# Reshaping a nanobody against a KOW domain protein

An arginine on one strand of the target, a KOW domain-containing protein from Syntrophomonadaceae, is the landmark of this site. The starting nanobody meets it with its framework and all three binding loops (CDRs), and also covers hydrophobic side chains nearby.

Target sequence: MDLGDLVVVSKSGHPFNGLSGKIVGRRGNYTPDDPIFLVFIKNRARSFLIPQSMLRLMEPSEIEVTKNIADWPF

Starting nanobody: EVQLLESGGGLVQPGGSLRLSCAASGRTLSIFDMAWFRQAPGKERELVSEIFRDGDALYADSVKGRFTISRDNSKNTLYLQMNSLKPEDTAVYYCNAGKNGFFDIVDYWGQGTLVTVSS

The predicted pose of the binder on its target:
Amino acid sequence: MDLGDLVVVSKSGHPFNGLSGKIVGRRGNYTPDDPIFLVFIKNRARSFLIPQSMLRLMEPSEIEVTKNIADWPF
Amino acid sequence: EVQLLESGGGLVQPGGSLRLSCAASGRTLSIFDMAWFRQAPGKERELVSEIFRDGDALYADSVKGRFTISRDNSKNTLYLQMNSLKPEDTAVYYCNAGKNGFFDIVDYWGQGTLVTVSS
Repeated sequence: MDLGDLVVVSKSGHPFNGLSGKIVGRRGNYTPDDPIFLVFIKNRARSFLIPQSMLRLMEPSEIEVTKNIADWPF
Repeated sequence: EVQLLESGGGLVQPGGSLRLSCAASGRTLSIFDMAWFRQAPGKERELVSEIFRDGDALYADSVKGRFTISRDNSKNTLYLQMNSLKPEDTAVYYCNAGKNGFFDIVDYWGQGTLVTVSS
């Protein structure tokens, strides 16, 4: 996962589970192999710290729908 | 727990400048990630800029190079310096303070201050 990647929060119990986001930064690690990303969450119009282990990359079909629905400020 | 009050809005000509303030009470701003939002008539509220507790800032593409977000923790106040204003910047501007935990997410909103950019 890299800066600018489109992602979905994928963690049962997370308040943003299933919401779409974009990676806009990185802030350390949750565990040695689990980097923490700064993720702009579309639904909240704000950036949040979310570990990589709680994210998945969007599939191409999801990216197409996301581009058609709303503007991204970044 | 925290109250936010925006000020500094008004009527300004295109190309002009304004400085918005967001005074906080109840809690120190140093524990929050802060943001400015705006909402034009008939449009959804949109992010203008964020400033994080470590001092890093993000700007919407529409305002990059023209707007500057800053905070003064000694005055417990968030600022938005708006330069080279355009009619498209006309909106109610809102201050937002948020805690960015992994599973614990809380935020607070101000009441808004109106900015009108018109000749």

All structures and outcomes here come from computation, and none has been measured. Residues are numbered sequentially along each chain, not by an antibody scheme. Each variant is made from, and compared with, the reference, meaning the best design so far.

## 1. Position 58

Problem: The binder's Leu58, in CDR2, rests against target Val24 and Phe74. What does alanine in place of Leu58 do?

Solution: The variant is expected to be a far weaker binder, and it cannot be placed reliably on the target. Alanine is probably too short to span this hydrophobic patch.

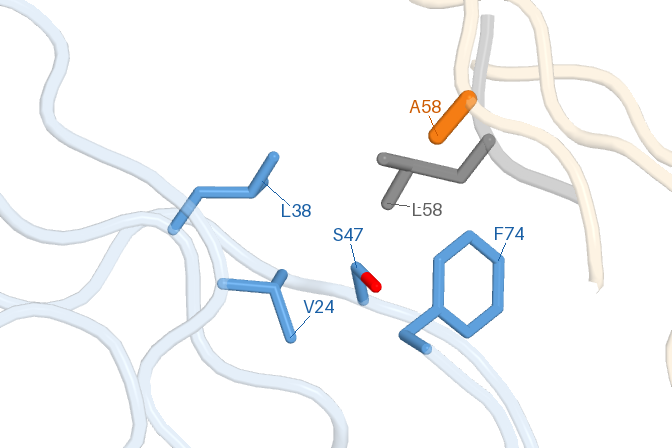
Alanine in place of Leu58, with the old side chain gray, the new one orange, and target Val24, Leu38, Ser47 and Phe74 blue. Throughout, dashed lines are the polar contacts of just the one model drawn; the text counts only contacts that most of the models share.

## 2. Positions 33, 35 and 102

Problem: In CDR1, Asp33 makes a backbone hydrogen bond to target Arg46, which Ala35 also touches. In CDR3, Phe102 contacts target Tyr30, Ile36, Leu49 and Pro51, and its backbone bonds to His14. What follows from proline in place of Asp33, leucine in place of Ala35 and tyrosine in place of Phe102?

Solution: The combination is predicted to be strongly deleterious and yields no trustworthy complex. Proline may distort CDR1, or leucine may crowd the arginine, but no single replacement can be blamed.

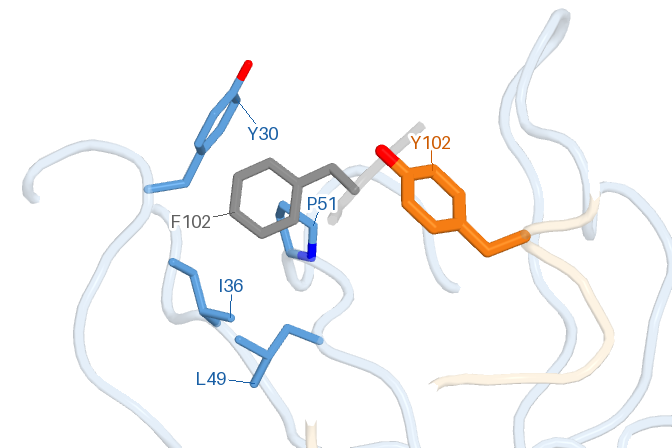
Tyrosine in place of Phe102, laid onto the earlier design's pose, with target Tyr30, Ile36, Leu49 and Pro51.

## 3. Position 52

Problem: Phe52 of CDR2 lies against target Leu38 and Ser47. How does tyrosine in place of Phe52 fare?

Solution: It comes out ahead in the prediction and becomes the reference. The ring keeps its contacts and adds a hydrogen bond to Ser47, which plausibly outweighs the binder's Leu58 losing touch with target Val24.

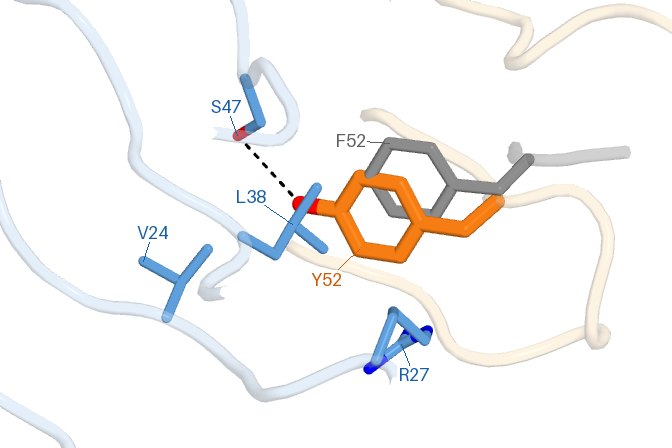
Tyrosine in place of Phe52, with target Val24, Arg27, Leu38 and Ser47.

## 4. Positions 58, 96 and 98

Problem: The binder's Leu58 touches target Phe74. In CDR3, Asn96 hydrogen-bonds to target Arg46, which Gly98 only grazes. What about asparagine in place of Leu58, glutamine in place of Asn96 and glutamate in place of Gly98?

Solution: This variant is inferior by the score. Asn58 and Gln96 keep the old partners, while Glu98 forms a salt bridge with Arg46 and reaches target Phe48. However, the binder's Tyr52 loses its hydrogen bond, its Leu47 shifts from target Phe40 to Phe74, and its Asp61 leaves Phe74. These losses, with a polar residue on a hydrophobic patch, may outweigh the salt bridge.

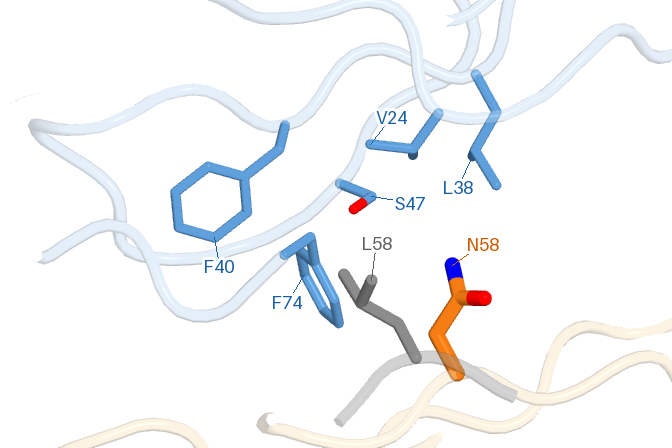
Asparagine in place of Leu58, with target Val24, Leu38, Phe40, Ser47 and Phe74.

## 5. Positions 53 and 103

Problem: Arg53 of CDR2 brushes target Leu49, and Phe103 of CDR3 contacts target His14 and Met54. What comes of isoleucine in place of Arg53 and tyrosine in place of Phe103?

Solution: The pair is computed to be unfavorable. Ile53 finds no lasting partner, and Tyr103 keeps His14 but trades Met54 for target Pro15. The hydroxyl may suit the methionine's surroundings poorly, though neither replacement is tested alone.

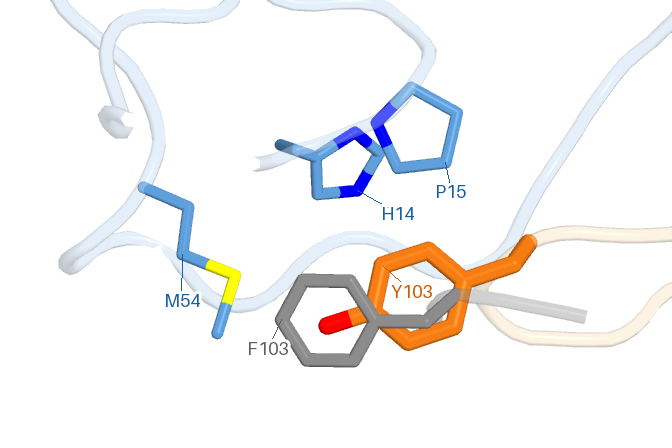
Tyrosine in place of Phe103, with target His14, Pro15 and Met54.

## 6. Positions 52, 100 and 102

Problem: The binder's Tyr52 touches target Leu38 and bonds to Ser47. In CDR3, Asn100 bonds to the Ser47 backbone and touches target Phe48, while Phe102 covers the patch around target Ile36. What happens with phenylalanine in place of Tyr52, glutamine in place of Asn100 and glycine in place of Phe102?

Solution: The variant falls far behind in the prediction, with no dependable binding geometry. It undoes the gain of variant 3, and glycine probably adds to the cost by emptying a hydrophobic patch and loosening the loop.

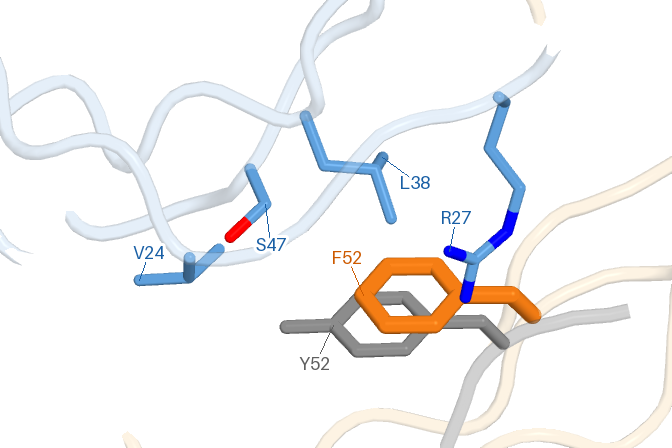
Phenylalanine in place of Tyr52, with target Val24, Arg27, Leu38 and Ser47.

## 7. Positions 52, 53 and 98

Problem: The binder's Tyr52 engages target Leu38 and Ser47, while its Arg53 and Gly98 only skim target Leu49 and Arg46, respectively. What is the effect of tryptophan in place of Tyr52, isoleucine in place of Arg53 and leucine in place of Gly98?

Solution: The result is expected to be a stronger binder, and all three replacements carry forward. Trp52 gives up Ser47 but spreads over target Val24, Gly25 and Leu38. Leu98 lies against target Arg46 and Phe48. Ile53 just reaches target Arg27, whose salt bridging moves from the binder's Asp54 and Asp56 to its Asp33. Greater burial of nonpolar surface is a likely reason, but the credit belongs to the set.

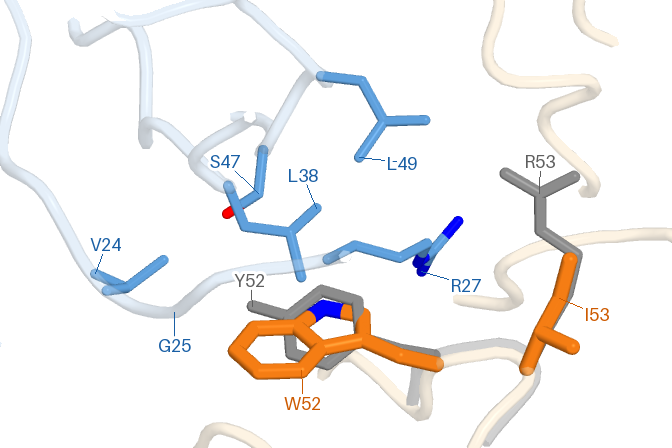
Tryptophan in place of Tyr52 and isoleucine in place of Arg53, with target Val24, Gly25, Arg27, Leu38, Ser47 and Leu49.

## 8. Positions 58 and 59

Problem: In CDR2, Leu58 again spans target Val24 and Phe74, and Tyr59 lightly touches target Pro73 and Phe74. How do phenylalanine in place of Leu58 and arginine in place of Tyr59 perform?

Solution: They are computed to be highly unfavorable. Neither new residue holds a contact with the target. The ring may be too bulky for leucine's space, although the added charge could also matter.

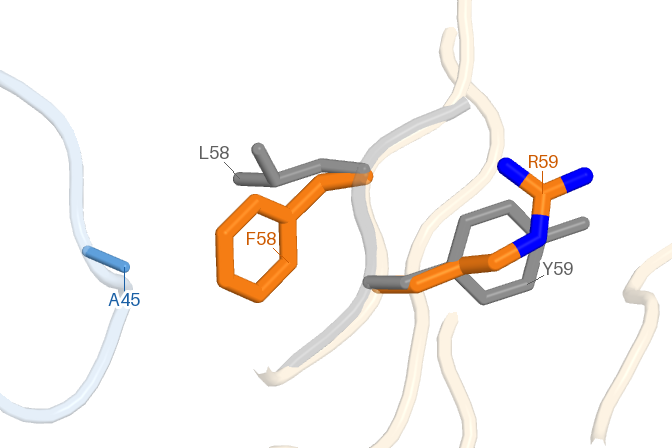
Phenylalanine in place of Leu58 and arginine in place of Tyr59, with the old binder laid onto the new pose and target Ala45 drawn.

## 9. Positions 58 and 100

Problem: The binder's Leu58 contacts target Val24 and Phe74. Its Asn100 now bonds to the backbone of target Ser47 and Leu49 and leans on Phe48 and Leu49. What do isoleucine in place of Leu58 and glutamine in place of Asn100 bring?

Solution: Superior by the score, this variant becomes the reference. Both residues keep the same partners, so the contacts do not explain the gain.

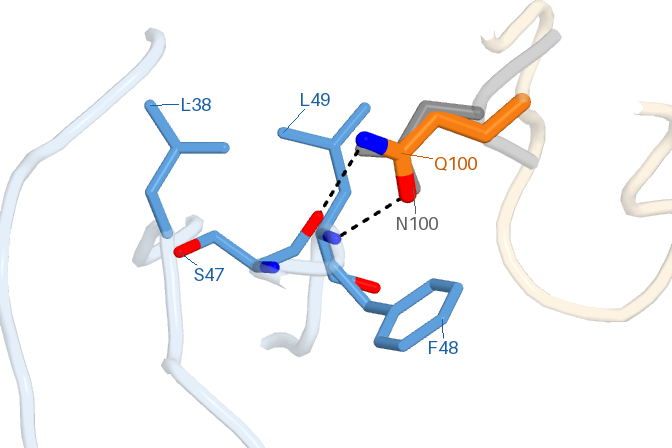
Glutamine in place of Asn100, with target Leu38, Ser47, Phe48 and Leu49.

## 10. Position 98

Problem: Leu98 of CDR3 sits against target Arg46 and Phe48. What does tyrosine in place of Leu98 do?

Solution: The replacement is predicted to be severely deleterious, and the nanobody's placement becomes uncertain. A long, rigid ring probably does not fit where leucine does.

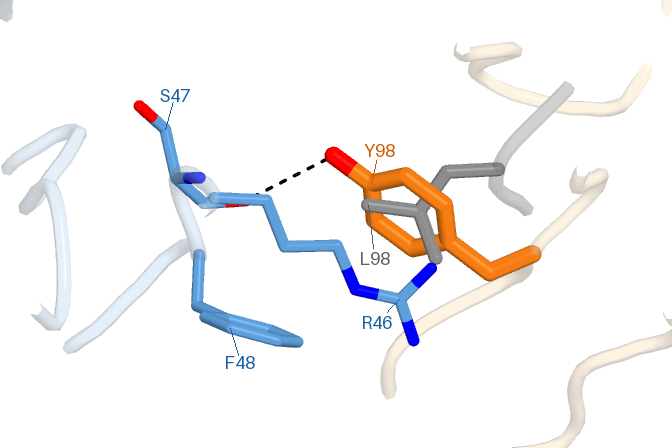
Tyrosine in place of Leu98, with target Arg46, Ser47 and Phe48.

## 11. Positions 96 and 98

Problem: The binder's Asn96 hydrogen-bonds to target Arg46, and its Leu98 touches both that arginine and target Phe48. What about lysine in place of Asn96 and phenylalanine in place of Leu98?

Solution: A much weaker binder is expected, and no reliable complex emerges. Lysine would bring positive charge beside the arginine, and the ring may crowd it.

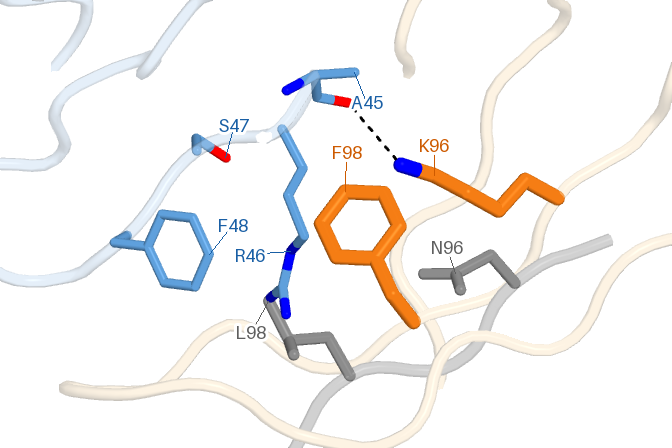
Phenylalanine in place of Leu98 and lysine in place of Asn96, with target Ala45, Arg46, Ser47 and Phe48.

## 12. Positions 57 and 99

Problem: Neither Ala57 of CDR2 nor Lys99 of CDR3 touches the target consistently. What follows from threonine in place of Ala57 and leucine in place of Lys99?

Solution: The variant is far inferior by the score. The new residues also lack stable partners, yet contacts shift elsewhere. The binder's Gln100 loses its bond to target Ser47, its Asp61 slips off target Phe74, and its Phe103 picks up target Lys11 and Gly13. An indirect effect on loop shape is possible, but the cause is unclear.

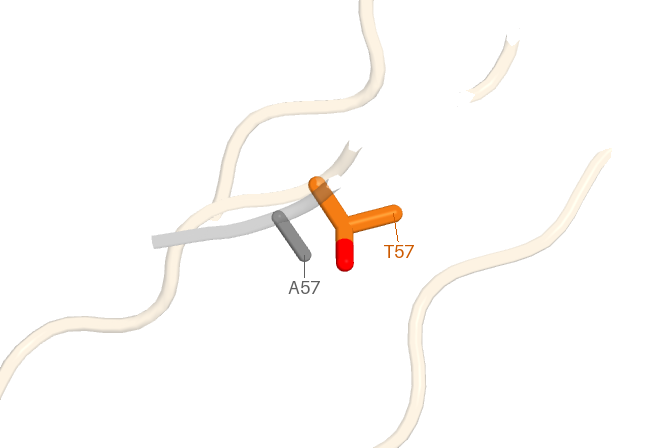
Threonine in place of Ala57, with no target residue near enough to draw.

## 13. Position 102

Problem: Phe102 of CDR3 nestles among target Tyr30, Ile36, Leu49 and Pro51. How does tryptophan in place of Phe102 fare?

Solution: It comes out far behind in the prediction. Trp102 keeps those partners and adds a backbone bond to target His14. Despite some other gains, the binder's Glu50, Trp52 and Asp61 lose packing against target Arg46, Gly25 and Phe74, respectively. The larger ring may lever the rest of the interface out of position.

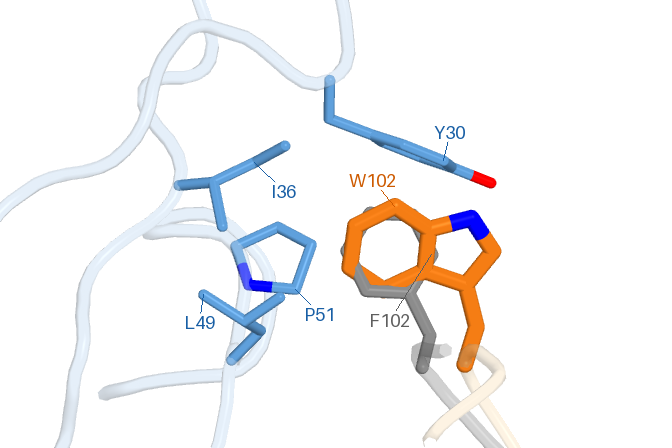
Tryptophan in place of Phe102, with target Tyr30, Ile36, Leu49 and Pro51.

## 14. Position 98

Problem: The binder's Leu98 contacts target Arg46 and Phe48. What does phenylalanine in place of Leu98 do on its own?

Solution: It is computed to be very unfavorable and leaves the binding geometry unresolved. This replacement alone is therefore enough for a drop like that of variant 11. Since tyrosine behaves similarly, the trouble is probably the ring's bulk and not a hydroxyl.

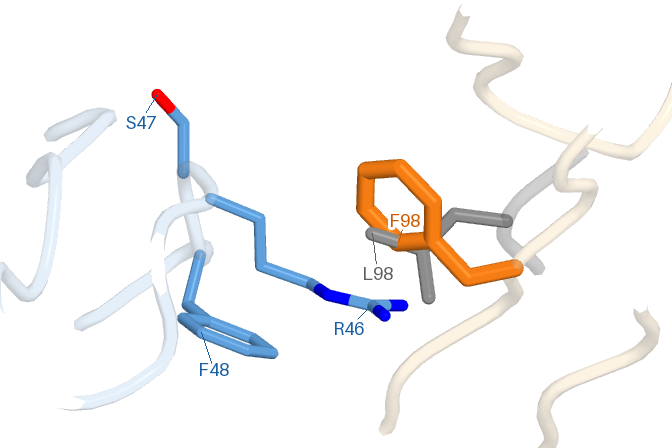
Phenylalanine in place of Leu98, with target Arg46, Ser47 and Phe48.

## 15. Position 102

Problem: The binder's Phe102 meets target Tyr30, Ile36, Leu49 and Pro51. What comes of isoleucine in place of Phe102?

Solution: The replacement is predicted to be beneficial and joins the reference. Ile102 exchanges Leu49 for target Met54 and keeps the other partners, while the binder's Ile53 settles against target Arg27. A compact, branched side chain seems to fill this patch while letting the rest of the nanobody sit closely.

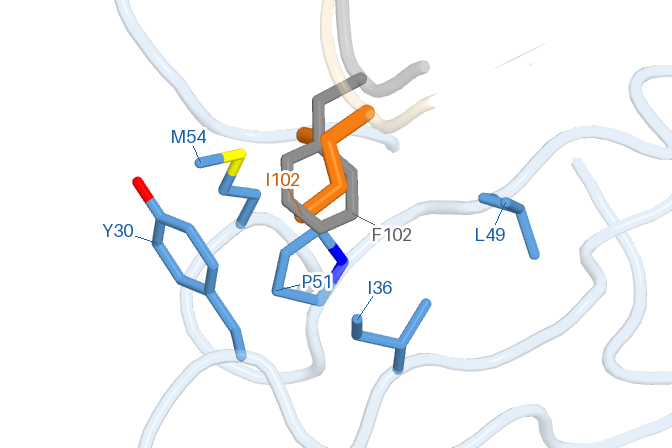
Isoleucine in place of Phe102, with target Tyr30, Ile36, Leu49, Pro51 and Met54.

## 16. Positions 96, 98 and 102

Problem: In CDR3, Asn96 bonds to target Arg46, Leu98 touches target Arg46 and Phe48, and Ile102 contacts target Tyr30, Ile36, Pro51 and Met54. What happens with serine in place of Asn96, phenylalanine in place of Leu98 and proline in place of Ile102?

Solution: The variant is expected to be a far weaker binder and has no credible placement. Phe98 could account for this, as in variant 14, so the effects of serine and proline remain unknown.

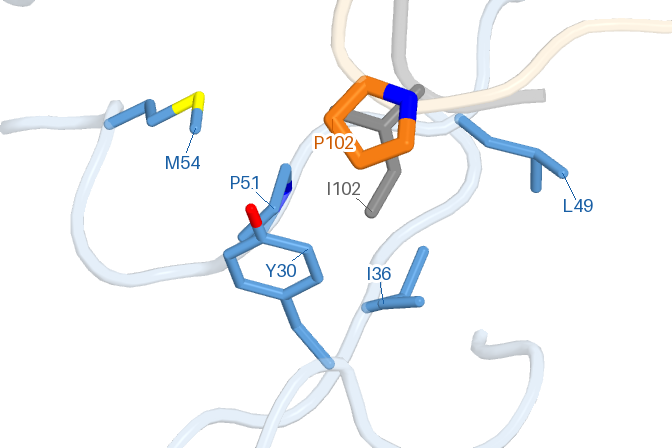
Proline in place of Ile102, with target Tyr30, Ile36, Leu49, Pro51 and Met54.

## What does this target want from a binder?

Variant 15 is the best design overall and comes out far ahead of the start in the prediction. It carries the new residues Trp52, Ile53, Ile58, Leu98, Gln100 and Ile102, and its interface is modelled with confidence.

Final nanobody: EVQLLESGGGLVQPGGSLRLSCAASGRTLSIFDMAWFRQAPGKERELVSEIWIDGDAIYADSVKGRFTISRDNSKNTLYLQMNSLKPEDTAVYYCNALKQGIFDIVDYWGQGTLVTVSS

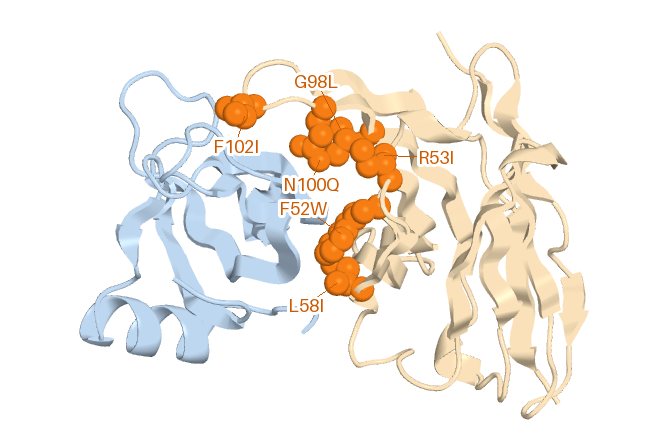
The whole final complex, with the target pale blue, the binder pale orange, and side chains that differ from the start as orange spheres.

The predictions favor a polar center flanked by closely fitted hydrophobic side chains. At the center, target Arg46 receives a salt bridge from the binder's Glu50 and hydrogen bonds from its Asn96 and Asp33 backbone, with the binder's Ala35 and Phe37 alongside. The binder's Gln100 bonds to the backbone of the same target strand, and its Asp33 side chain pairs with target Arg27.

Around this center, the favored design has a large aromatic at binder position 52 over target Val24, Gly25 and Leu38, with isoleucine beside it at 53. Branched aliphatic residues suit the other key binder positions: leucine or isoleucine at 58 for target Val24 and Phe74, leucine at 98 for target Arg46 and Phe48, and isoleucine at 102 for the patch around target Ile36.

The predictions argue most clearly against alanine at 58, phenylalanine or tyrosine at 98, and tryptophan at 102, each tested alone. Combined replacements suggest, less firmly, avoiding polar or aromatic residues at 58 and glycine at 102. They also call for care at loop positions such as 57 and 99, where changes can be costly even without steady contact with the target.